Designing a small binder for a YqcC family protein

This site on a YqcC family protein from Halopseudomonas sp. posed a problem of mixed chemistry. Aromatic and aliphatic side chains from its helices lay beside proline-containing loops, an arginine and several amides. A binder had to cover the nonpolar surface without leaving polar groups buried and unpaired.

The target sequence was: MKKAGWEEMRLALIDLERELQALDLWSVQPPTSTQMASSQPFCVDTMAFAQWLQWIFIPRMHSLAGQRLPLPGNCQIKPMGEQSLLYLGRRQNDLLRALARVDRLATDLA

The starting binder, a 71-residue miniprotein, was: SDRESRERVMRVERRIQEYLRRGKKFEALKLIKDLRKSGEIDEEEMKAVLFFLLIESDSPDLRREILKVAN

All structures were computer models, and every effect on binding was predicted from their interfaces rather than measured. Each mutant was compared with the parent sequence, meaning the best design up to that point. Edited residues always belong to the binder, and the residues they touch belong to the target.

The first mutant was K47M+D58Q. In the binder's third helix, K47 lay against target P72, and in the following loop D58 lay against target R60. The prediction was a large loss. The binder settled in a different pose, with M47 on target I56 and Q58 only grazing Q76 and M80. Removing the negative charge beside R60 may have helped to release the original arrangement.

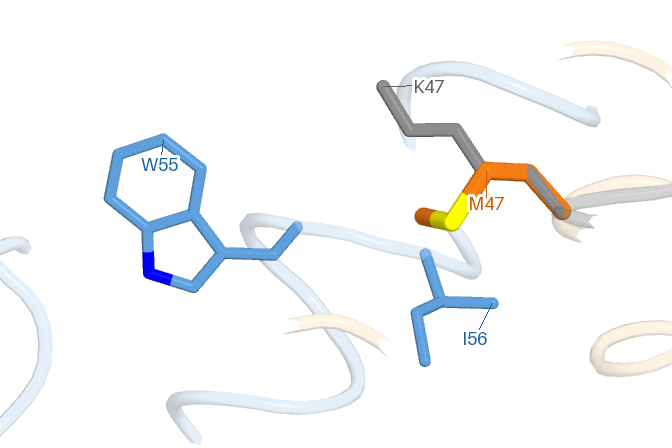
K47M near target W55 and I56, with the old binder laid onto the new pose; in close-ups the old side chain is gray, the new one orange and the target blue. Only one of the repeated predictions is pictured each time, with dashes for its possible hydrogen bonds; the text goes by what most predictions agree on, which may be fewer bonds.

In L54W+A70M, the third-helix leucine had touched target L64 and P72, and the fourth-helix alanine had also touched P72. This mutant came out far behind in the prediction. No reliable pose emerged. Enlarging two side chains that converge on one rigid proline probably crowded it.

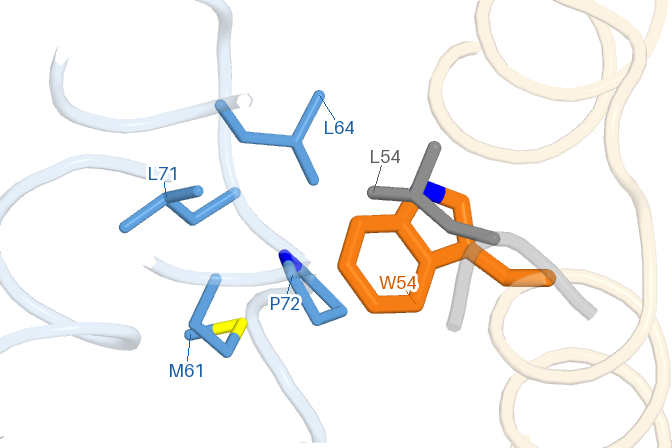
L54W with target M61, L64, L71 and P72.

I55R+E56N altered the end of the third helix. I55 had rested on target W52, F57, R60 and M61, while E56 hydrogen-bonded to W52. Predicted affinity was much lower, and the binder could not be placed with confidence. An arginine here would bring positive charge into a largely nonpolar patch beside the target's own arginine, a likely cost on top of any from changing E56.

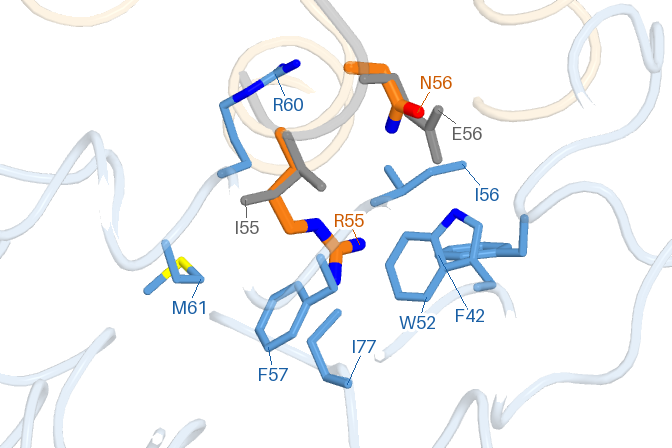
I55R+E56N laid onto the earlier pose, with target W52, F57, R60 and M61 among the residues drawn.

Next came E13N+L50M. E13, in the first helix, had contacted target P41 and F42, and L50, in the third, had contacted P72. The mutant ranked about level with the parent sequence, which was kept. N13 still reached P41, M50 still met P72, and binder M10 now touched P41 and F42. Methionine seemed an adequate nonpolar substitute for leucine, and M10 may have made up for the shorter residue at 13.

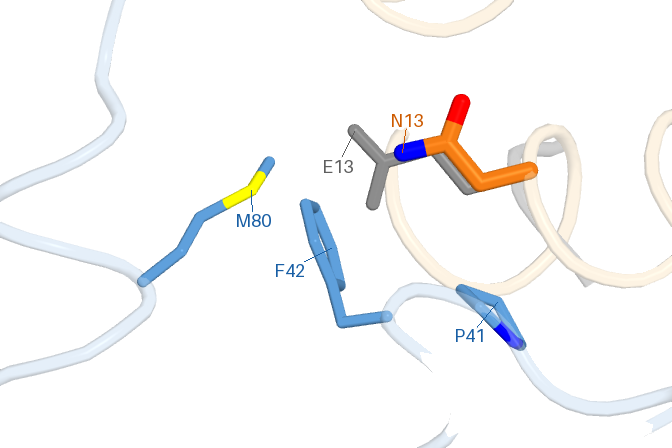
E13N with target P41, F42 and M80.

R6Y+E44T replaced a first-helix arginine lying on target P79 and a third-helix glutamate whose backbone hydrogen-bonded to target N74. The pair was predicted to weaken binding. Y6 reached P79 and Q83, and T44 kept the backbone bond, but binder Q17 lost its hydrogen bond to the backbone of target S38, and binder F52 left P41 for Q76 and I77. The shift away from that loop may have cost more than the new packing returned.

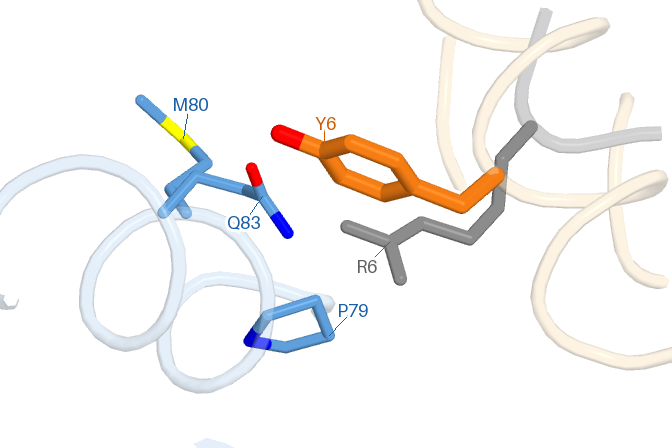
R6Y with target P79, M80 and Q83.

E56K+D58A changed two acidic residues, the partners of target W52 and R60 respectively. A large predicted loss followed. The pose changed, and neither new residue held a steady contact. Both mutants lacking an acid at 58 had now moved, suggesting that negative charge near R60 helped to position the binder, though each carried a second edit.

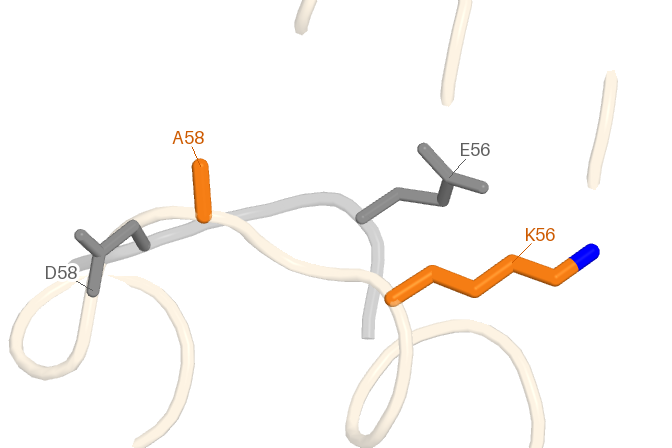
E56K+D58A, with the old binder laid onto the new pose and no target residue close enough to draw.

In E44D+L67V, the glutamate had made the backbone bond to target N74, and the fourth-helix leucine had touched target L69 and L71. Predicted affinity was essentially unchanged, so the parent sequence stayed. D44 kept the bond, as expected for an interaction that needs no particular side chain. V67 moved to P70, and binder R63 gained a hydrogen bond to target S63. The full length of leucine appeared dispensable at 67.

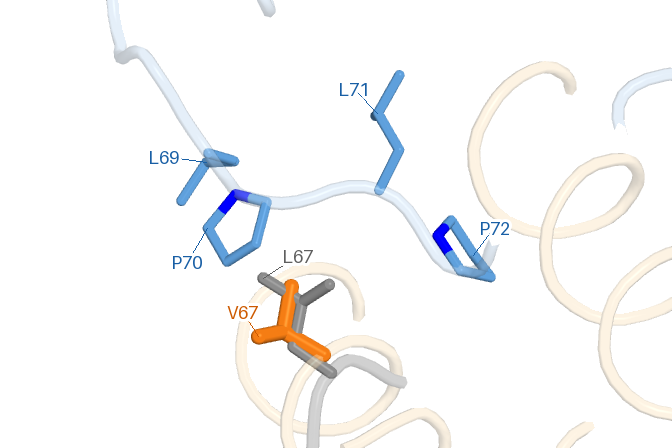
L67V with target L69, P70, L71 and P72.

A48M+N71H changed a third-helix alanine touching target N74 and the binder's terminal asparagine, which had no steady partner. The mutant came out ahead in the prediction and became the parent sequence. M48 stretched across N74 and Q76. H71 lay against P70 and A110 and hydrogen-bonded to the backbone of target L71. A flexible methionine can follow an uneven loop, and histidine offers both a flat ring and polar nitrogens, so either edit could have supplied the gain.

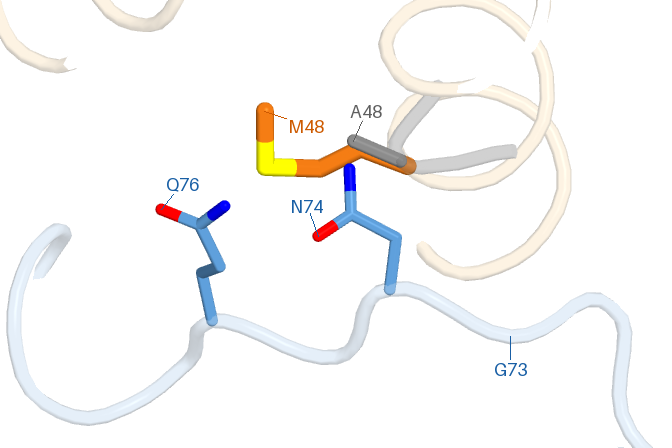
A48M with target G73, N74 and Q76.

E18F+L54Y paired a first-helix position that had no steady contact with the leucine on target L64 and P72. It ranked lower than the new parent sequence. F18 found no partner either. Y54 retained both contacts and added a hydrogen bond to the backbone of P70, but binder K47 slid from P72 to N74, and binder M10 and R14 left P41. The larger ring may have nudged the binder out of register.

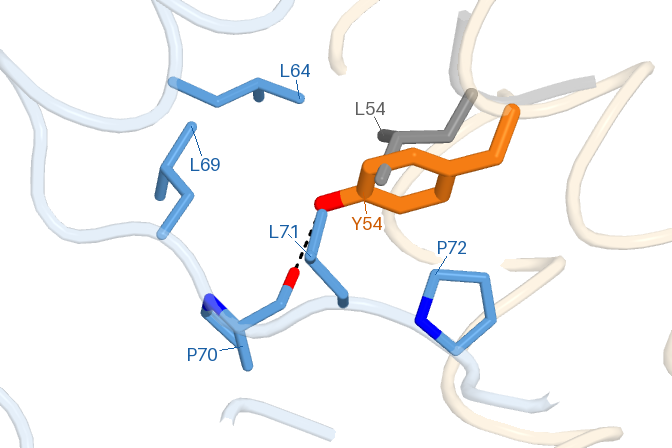
L54Y with target L64 and the loop from L69 to P72.

R21V+L54Y combined the same tyrosine with an edit to a first-helix arginine that had touched target S39. The result was a predicted loss. V21 scarcely reached A37. Y54 again bonded to the P70 backbone, while binder K47 again left P72 and contacts with P41 were lost. The repetition pointed to tyrosine as the likely cause, and showed that an added hydrogen bond need not improve a design.

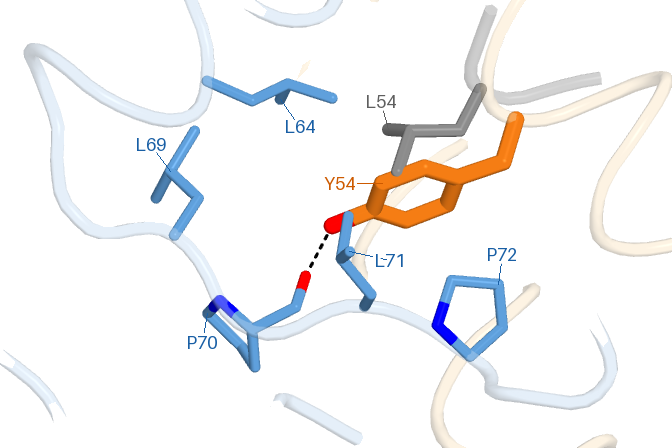
L54Y in the R21V+L54Y mutant, with target L64, L69, P70, L71 and P72.

For R6P+D58E, the starting contacts were binder R6 on target Q76 and P79, and a salt bridge from D58 to target R60. Predicted affinity was lower. P6 made no lasting contact, E58 only brushed R60, and binder M10 and E13 came away from P41. Proline may have disturbed the first helix, while the longer glutamate seemed to place its charge less well than aspartate.

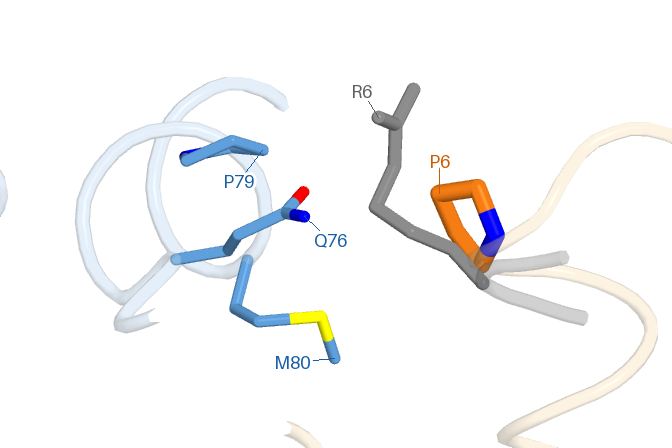
R6P with target Q76, P79 and M80.

I55F+S57N changed the isoleucine on target W52, F57, R60 and M61, together with a loop serine whose backbone bonded to R60. It fell far behind in the prediction. N57 preserved that bond, but F55 kept only F57 and R60 as partners. A flat ring apparently could not fill the space as a branched aliphatic side chain had, although a cost from N57 could not be excluded.

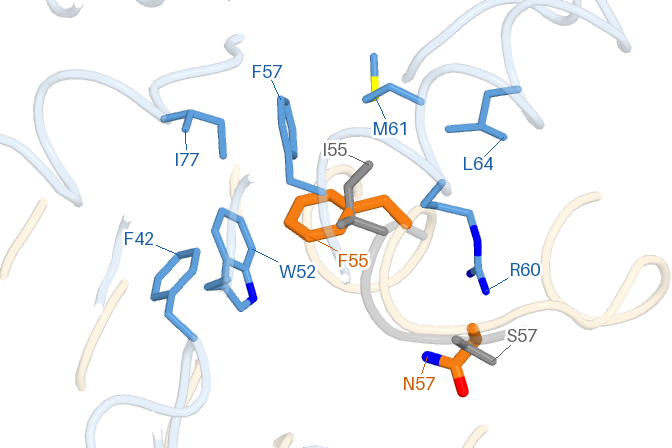
I55F+S57N, with target W52, F57, R60 and M61 among the residues drawn.

I55N+S57D revisited those positions, replacing the residue on the target's W52, F57 and M61 patch and the one bonded to R60. It was predicted to weaken binding greatly, and no dependable pose was found. Asparagine is close to isoleucine in size, but its amide would have to give up water for mostly nonpolar neighbours.

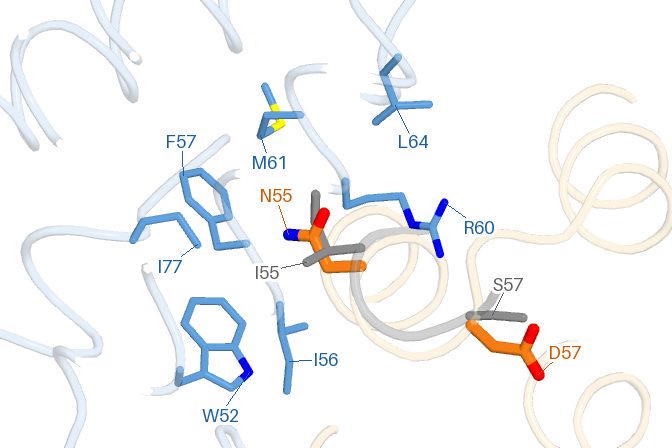
I55N+S57D laid onto the earlier pose, with target W52, F57, R60 and M61 among the residues drawn.

L54M+I55E edited adjacent residues, the leucine on target L64 and P72 and the isoleucine beside F57, R60 and M61. The mutant ranked far lower, with no trustworthy pose. Even with R60 nearby, partly burying a carboxylate was probably costly. The effect of the milder methionine edit could not be separated.

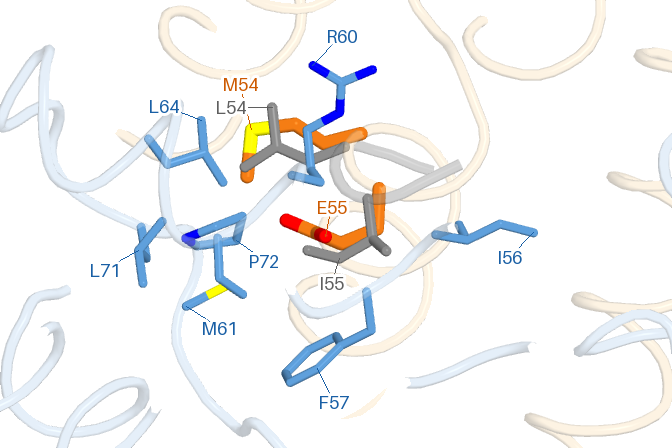
L54M+I55E laid onto the earlier pose, with target F57, R60, M61, L64 and P72 among the residues drawn.

In E44K+R63Q, E44 had bonded through its backbone to target N74, and fourth-helix R63 had touched target L69 while sitting near the like charge of R60. The prediction showed no real change, and the parent sequence was retained. The backbone bond survived charge reversal at 44. Q63 made only glancing contact with Q67 and L69, so relief of repulsion may have been offset by lost packing.

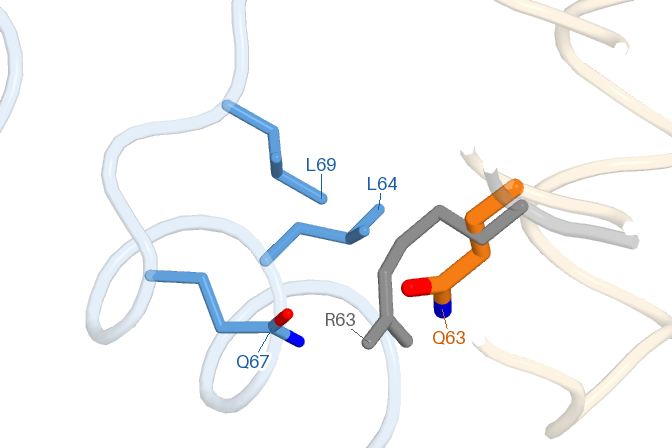
R63Q with target L64, Q67 and L69.

F51L+I55F exchanged aromatic and aliphatic character within the third helix. F51 had touched target F57, M61, L71, P72, C75 and I77, and I55 had shared F57 and M61. The predicted loss was large, and the pose was uncertain. Both side chains remained hydrophobic, which suggested that shape mattered as well, though I55F had already featured in a large loss without F51L.

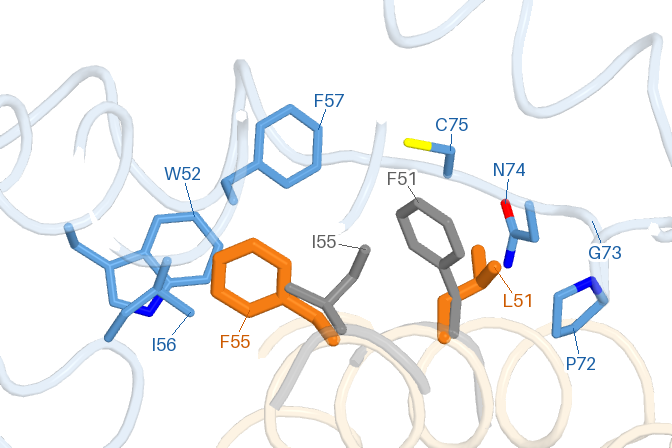
F51L+I55F laid onto the earlier pose, with target W52, I56, F57 and the loop from P72 to C75.

L54F+H71F replaced the leucine on target L64 and P72 and the histidine that touched P70 and A110 and bonded to the L71 backbone. Predicted affinity dropped sharply. F54 added contact with L71, but binder K47 left P72, as it had with tyrosine. F71 kept only A110, since its side chain cannot form the hydrogen bond. Crowding at 54 and the missing bond probably both contributed.

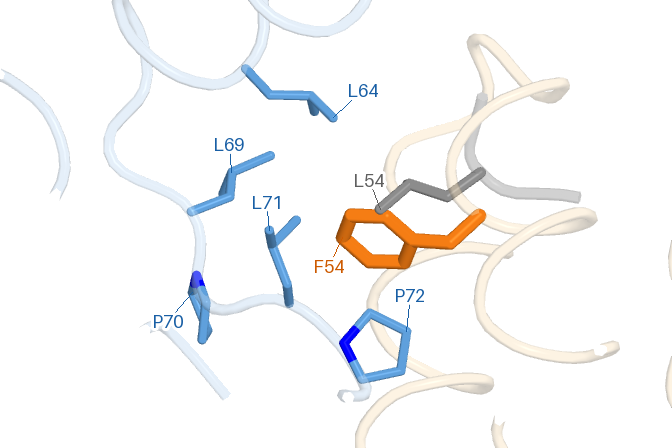
L54F with target L64, L69, P70, L71 and P72.

S57V+L67N changed the loop serine, bonded through its backbone to target R60, and the fourth-helix leucine on target L69. The pair was predicted to strengthen binding and was carried forward. V57 kept the backbone bond, while N67 only skimmed L69 and P70. Binder L54 took over a backbone bond to R60 from I55, and binder R63 gained contact with target Q67. A small resettling of the loop and fourth helix may explain the gain, but the edited residues' own contacts did not.

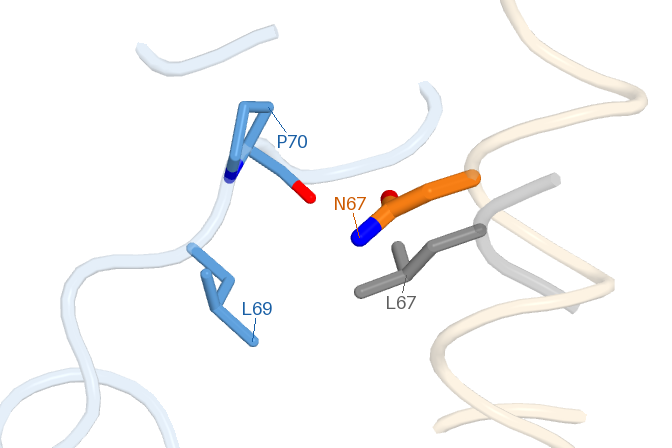
L67N with target L69 and P70.

That mutant was the best design overall. It carried A48M+S57V+L67N+N71H and ranked far higher than the start, with a confidently predicted interface.

Its sequence was: SDRESRERVMRVERRIQEYLRRGKKFEALKLIKDLRKSGEIDEEEMKMVLFFLLIEVDSPDLRREINKVAH

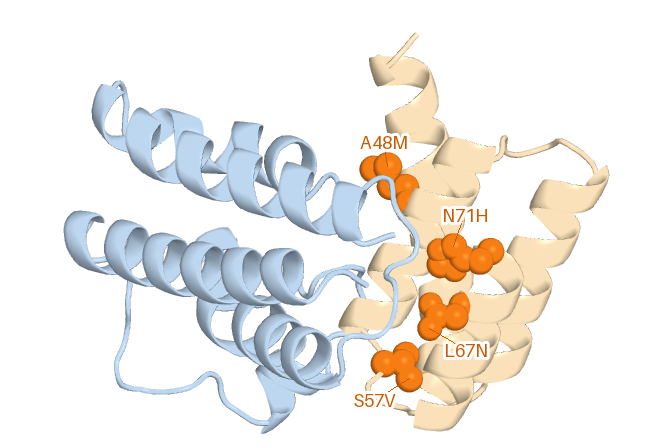
The final complex, with the target pale blue, the binder pale orange and side chains that differ from the start as orange spheres.

Because all edits came in pairs, the lessons for single positions remained inferences. The predictions favored a closely fitted nonpolar core on the third helix: phenylalanine at binder 51 against target M61, L71, P72 and C75, leucine at 54 against L64 and P72, and isoleucine at 55 against F57 and M61. Around that core they favored aspartate at 58 and backbone hydrogen bonds for target R60, methionine at 48 over N74 and Q76, and histidine at 71 for the L71 backbone, with the first helix resting on P41 and F42. Binder positions 13, 44, 50, 63 and 67 accepted some variation, and valine was accommodated at 57. The changes to avoid, on these predictions, were aromatic rings at 54, polar, charged or aromatic residues at 55, and removal of the acidic residues at 56 and 58.